# Editing a minibinder against an HTH cro/C1-type domain

The target was a bacterial HTH cro/C1-type domain-containing protein.

Target sequence: MAYTLNMTPTALKTWRKRNSYSQGRLAKILGVIPLTVSRWERGVRVIPSFLHLALRCLELEGGELKARVRKRKRR

Starting minibinder: SMEEQLENIPLNVFRRLVAVLFNSDLSKEEKRKKADEIFDEGQKELEKVAKGDAEKLGISEKVLKDLKSYVDEVLSQ

A model of the two together, with the target as the first chain:
Amino acid sequence: MAYTLNMTPTALKTWRKRNSYSQGRLAKILGVIPLTVSRWERGVRVIPSFLHLALRCLELEGGELKARVRKRKRR
Amino acid sequence: SMEEQLENIPLNVFRRLVAVLFNSDLSKEEKRKKADEIFDEGQKELEKVAKGDAEKLGISEKVLKDLKSYVDEVLSQ
Repeated sequence: MAYTLNMTPTALKTWRKRNSYSQGRLAKILGVIPLTVSRWERGVRVIPSFLHLALRCLELEGGELKARVRKRKRR
Repeated sequence: SMEEQLENIPLNVFRRLVAVLFNSDLSKEEKRKKADEIFDEGQKELEKVAKGDAEKLGISEKVLKDLKSYVDEVLSQ
């Protein structure tokens, strides 16, 4: 398969720490409770197949997801 | 390529969903309605691009299914 759907708990934890996010801050950015991020990292809850896309967006957009739809005022 | 498109469609769906979910001008009902439209459009794009490749379509549809659960979670607090 040319692309990977699932992030592992270890990969998520490594990514989060490398980017200096607490579980609570990452949860807030994603709009979930911190327990959700904790459960993903402990392997208690299956990591959803979109999460790598969310993390990619965070990297590309400087750590923010909100205000992604910019209102083009004029050119 | 088909593989790039099958990855980009769910990425674009995610970006559009986030723009809706975090738009404070929308009610929860409007957010759900807009999210449903985004999912429907994304599914149609996936079906067009996959052209009957059921395995590759299924991989991308799993991403959309997980995004639907995510939307439910965000809107329920």

All structures and binding effects described here came from computation, not measurement.

## Step 1: L67A

With L67A in place, the starting design, our first parent, was predicted to remain by far the better binder. L67, in the binder's helix 3, had packed against target F50, and the alanine variant had no reliable bound pose. Trimming leucine to a methyl group probably removed hydrophobic cover that this aromatic ring needed.

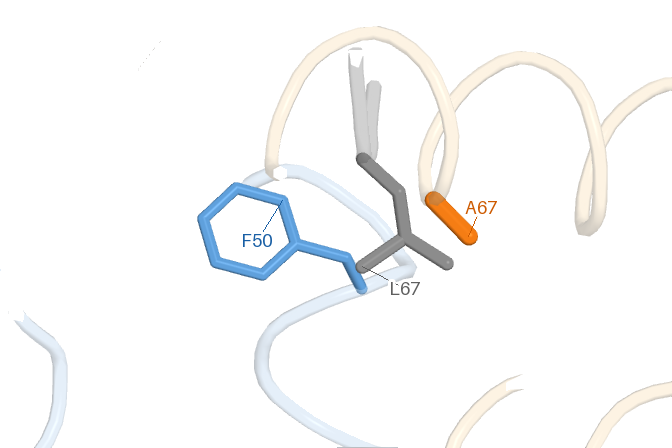
L67A beside target F50, with the old side chain in gray, the new one in orange and target residues in blue. Dashes in these pictures mark polar contacts in a single prediction; the discussion ignores those that don't recur across predictions.

## Step 2: Y70E/V74A

The predicted effect of Y70E/V74A on affinity was severely detrimental. In helix 3, Y70 had hydrogen-bonded to the backbone of target L30 and packed against V32 and F50, while binder V74 only grazed target L30 and G31. The variant could not be placed with confidence. Putting a charge in place of a well-packed ring was the likelier cause, although the two edits were not separated.

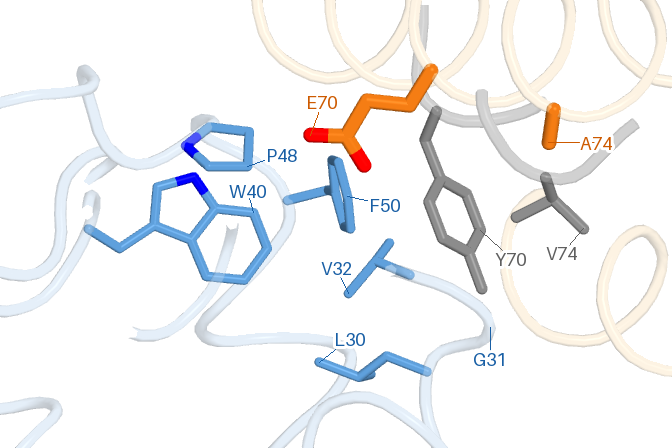
Y70E/V74A laid onto the parent's pose, near target L30, G31, V32 and F50.

## Step 3: V63D

The V63D variant seemed, in the model, to bind far less strongly than the parent. V63, in helix 3, had rested on target F50. Aspartate instead hydrogen-bonded to target S49 and touched L53, and binder F22 lost its contact with target K66. The new bond probably could not repay the cost of bringing a carboxylate into nonpolar surroundings.

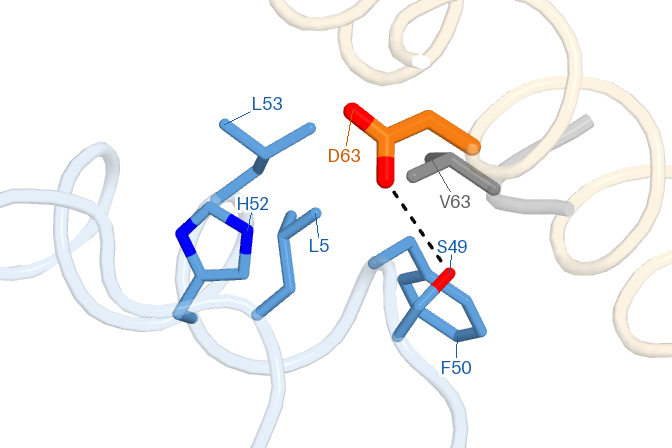
V63D with target S49, F50 and L53.

## Step 4: E7L

Evaluating E7L gave a binder predicted to be much looser than the parent. E7, in helix 1, had only brushed target Y3, and leucine packed against it. Elsewhere, binder F14 stopped packing on target C57, as did binder D66 on target F50. The local gain may have come at the expense of the fit at the center of the interface.

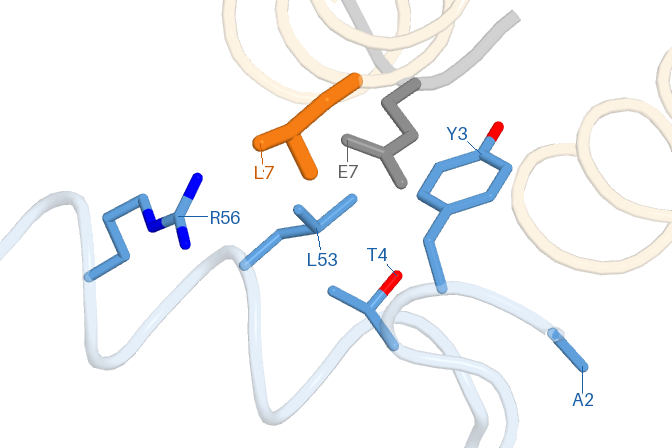
E7L with target Y3, L53 and R56.

## Step 5: L11M/V63I

L11M/V63I appeared to boost predicted binding, and the variant became the new parent. In helix 1, L11 had packed on target L53, whereas the longer, more flexible methionine reached R56 and C57. In helix 3, isoleucine kept the valine's contact with target F50 and added S49 and L53. Both edits extended a nonpolar side chain modestly, which plausibly filled the interface better, but neither could be credited alone.

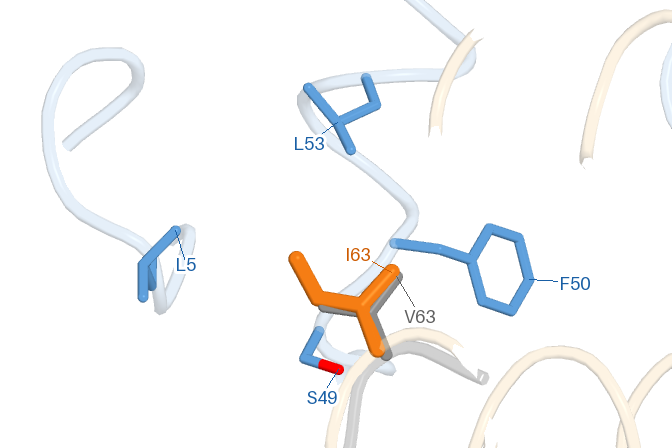
V63I with target S49, F50 and L53.

## Step 6: V74I

V74I amounted to a loss for predicted binding. The helix 3 valine had lain in light contact with target L30 and G31, and isoleucine packed on G31. Binder residues E7, I59 and I63 also gained contact with target Y3. These additions did not explain the decline, but they showed that more contact need not mean a better design.

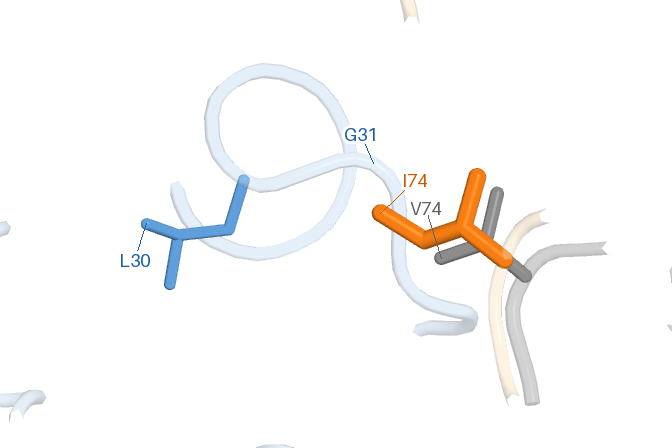
V74I beside target L30 and G31.

## Step 7: Q77F

Once Q77F was made, the parent was modelled as much the better binder. Q77, at the binder's C-terminus, had hydrogen-bonded to the backbone of target G31. Phenylalanine made no lasting contact, although binder E73 gained packing on target V32. An exposed loop backbone offers polar partners, so the glutamine amide probably provided an anchor that the ring could not.

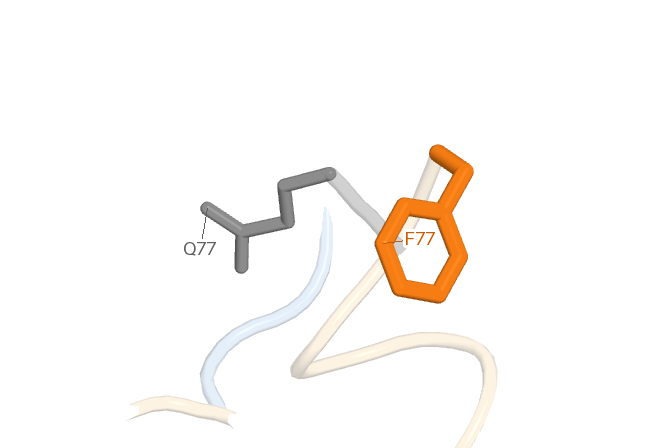
Q77F with the parent laid onto the new pose and no target residue close enough to be drawn.

## Step 8: R15M

The expected effect of R15M on affinity was strongly detrimental. R15, in helix 1, had just reached target E61, while methionine packed on target C57. Binder M11 gained target L53, but binder I63 lost both L53 and S49, and the backbone of binder K62 lost a hydrogen bond to S49. Removing a positive charge near E61 and loosening the packing of I63 may both have contributed.

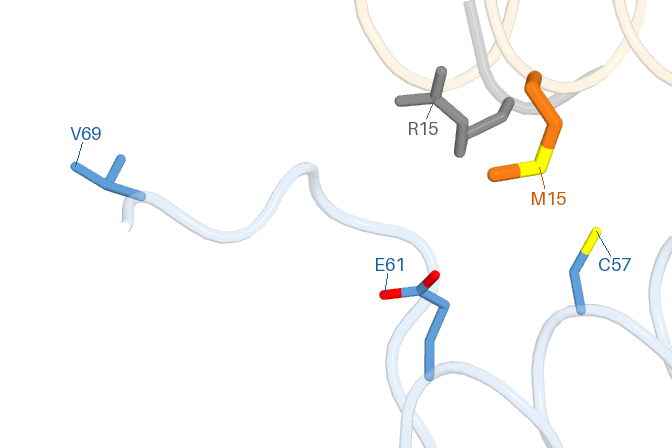
R15M with target C57 and E61.

## Step 9: E3Q/F22K

The E3Q/F22K variant was computed to bind less strongly than the parent. Both edits lay in helix 1. E3 had made no stable contact, and glutamine packed on target M1. F22 had rested on target G31, whereas lysine hydrogen-bonded to the backbones of target K28 and I29 and packed on I29. Binder I59 gained target Y3, and the bond from binder K62 to target S49 disappeared. Exposed hydrogen bonds compete with water and may have been a poor trade for aromatic packing, though neither edit was tried alone.

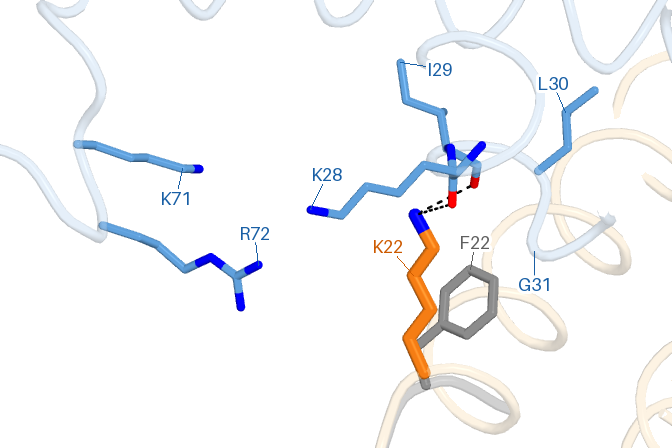
F22K with target K28, I29 and G31.

## Step 10: M11F/L67Q

M11F/L67Q produced a far looser predicted binder than the parent. M11 had packed on target R56 and C57, and L67 on target F50, but the variant had no dependable pose. The rigid ring might have fitted poorly at position 11. A polar amide at position 67 might also have deprived F50 of nonpolar cover, echoing L67A.

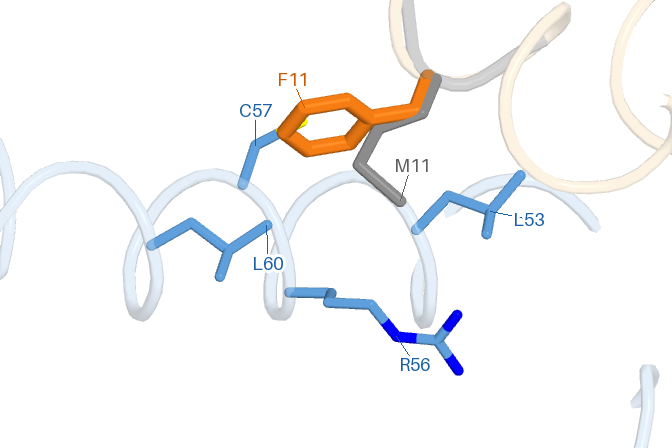
M11F laid onto the parent's pose, near target L53, R56, C57 and L60.

## Step 11: E7Q/I63F

E7Q/I63F appeared to compromise predicted binding badly. In this parent, E7 formed a salt bridge with target R56, while neutral glutamine held no steady contact. Phenylalanine at position 63 kept target F50 and L53 but lost S49. The binder shifted, and its K62 and Q77 lost their hydrogen bonds to target S49 and G31, respectively. The missing charge, an oversized ring or both could have been responsible.

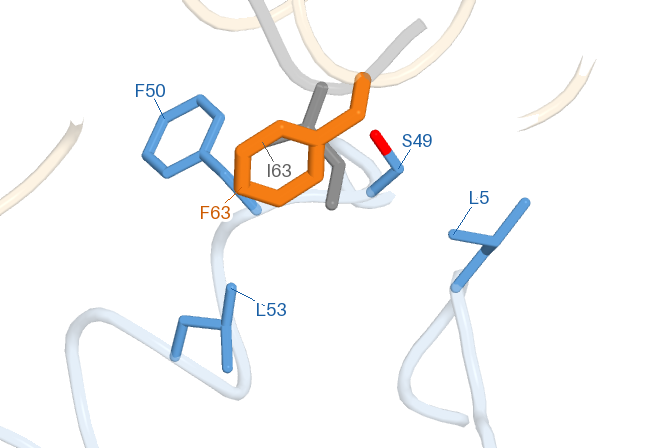
I63F with target S49, F50 and L53.

## Step 12: F14Y

F14Y was a non-event for predicted binding, and the parent was retained. Tyrosine packed on target F50, A54 and C57, just as the helix 1 phenylalanine had. The shared ring apparently did the work, and the added hydroxyl was tolerated without any evident benefit.

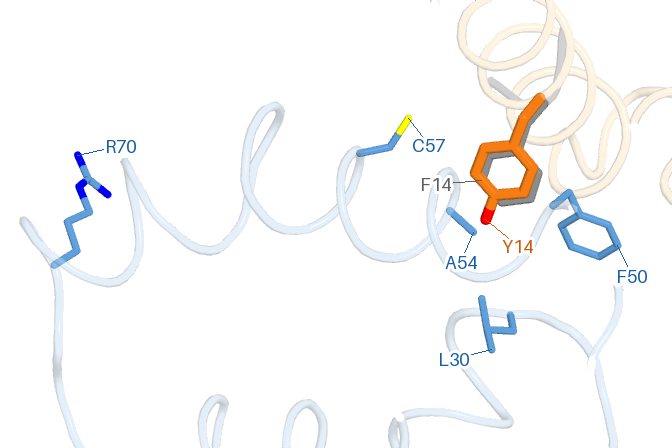
F14Y with target F50, A54 and C57.

## Step 13: V18P/A19R

With V18P/A19R introduced, the parent was expected to be the better binder by a wide margin. Neither helix 1 position contacted the target consistently before or after, and binder Q77 gained packing on target V32, so contacts did not account for the result. Proline lacks the backbone NH that a helix relies on and may have distorted helix 1, although an effect of the arginine could not be excluded.

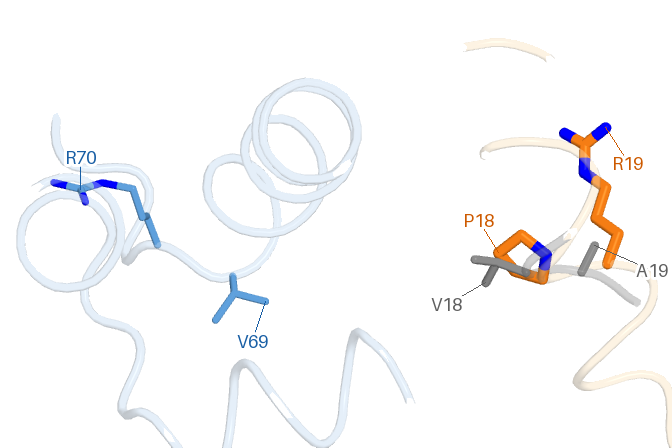
V18P/A19R near target V69 and R70.

## Step 14: E7G/Y70S

The modelled effect of E7G/Y70S on affinity was highly detrimental. E7 had paired with target R56, and Y70 had bonded to the backbone of target L30 while packing on L30, V32 and F50. No trustworthy pose emerged for the variant. Glycine gave up the charge and tends to weaken helices, while serine kept a hydroxyl but lacked tyrosine's reach and surface. Either change might have been enough.

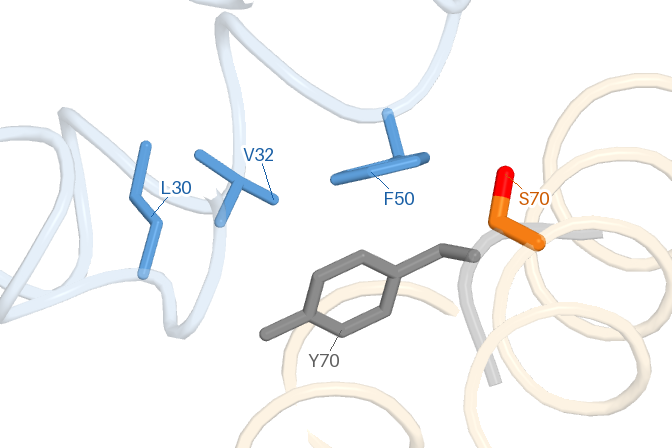
Y70S laid onto the parent's pose, near target L30, V32 and F50.

## Step 15: A19K/Y70F

The A19K/Y70F variant seemed to have much weaker predicted binding than the parent. A19 had no persistent target contact, whereas Y70 both packed against the target and hydrogen-bonded to its L30 backbone. The variant's placement was again uncertain. Phenylalanine kept the ring but could not make that bond, which suggested that the hydroxyl mattered. However, the other design with a positive charge at position 19 had also fared poorly, so the lysine remained a suspect.

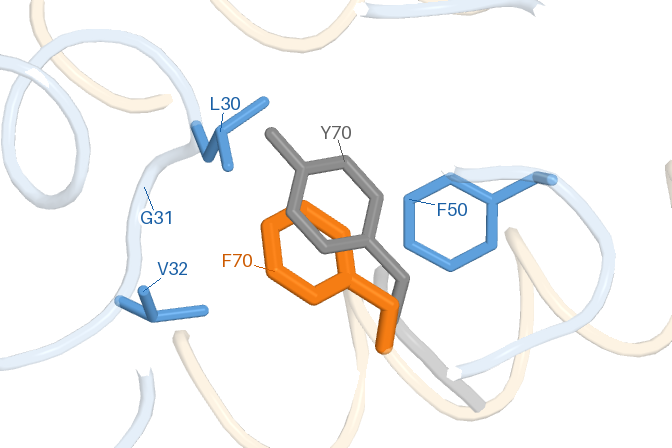
Y70F with target L30, V32 and F50.

## Step 16: P10L

Evaluating P10L yielded a tighter predicted binder than the parent, and the edit was kept. The helix 1 proline had only skimmed target L53, and leucine packed against it. Binder E3, L6 and E7 all gained contact with target Y3. Leucine probably both covered L53 and allowed a more regular helix, settling the binder's N-terminal end against the target. The bond from binder K62 to target S49 was lost here too, so it appeared dispensable.

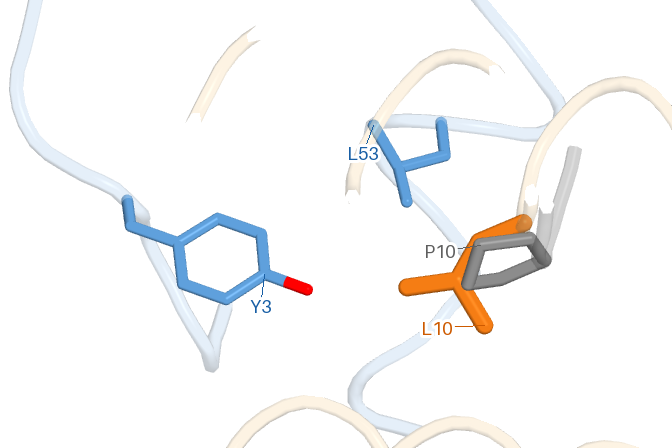
P10L with target Y3 and L53.

## The resulting design

The best design carried P10L/L11M/V63I. It was predicted to bind far better than the starting minibinder, with a confidently modelled interface.

Final sequence: SMEEQLENILMNVFRRLVAVLFNSDLSKEEKRKKADEIFDEGQKELEKVAKGDAEKLGISEKILKDLKSYVDEVLSQ

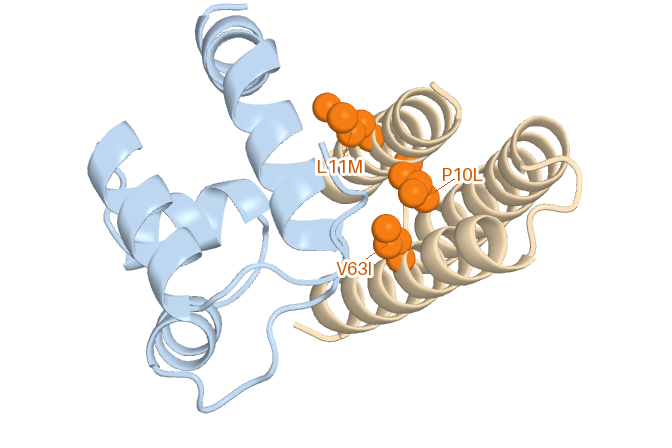
The whole final complex, with the target in pale blue, the binder in pale orange and the side chains that differ from the start as orange spheres.

## What this target wants from a binder

The predictions favored close nonpolar packing over target F50, L53 and C57, supplied by helices 1 and 3. On the binder, that meant leucine at 10 and 67, phenylalanine or tyrosine at 14, and methionine at 11 paired with isoleucine at 63. Tyrosine at 70 offered both a ring for packing and a hydroxyl for the target's L30 backbone, and every variant lacking it fared much worse, though each carried a second edit.

Around this core, the best model placed complementary polar groups. Binder E7, R15 and E73 formed salt bridges with target R56, E61 and R45, respectively. Binder S60, D66 and Q77 hydrogen-bonded to target Y3, S49 and the G31 backbone. The contributions of S60, D66 and E73 were never tested.

The predictions disfavored shrinking the side chains around target F50 or placing a charge among them. They also went against hydrophobic replacements for binder E7, R15 and Q77, and against enlarging V74 to isoleucine. Paired edits gave more tentative warnings about bulky rings at 11 and 63, lysine at 22, proline at 18 and positive charge at 19. Added hydrophobic surface was favored where it extended the central patch and left the surrounding charges in place.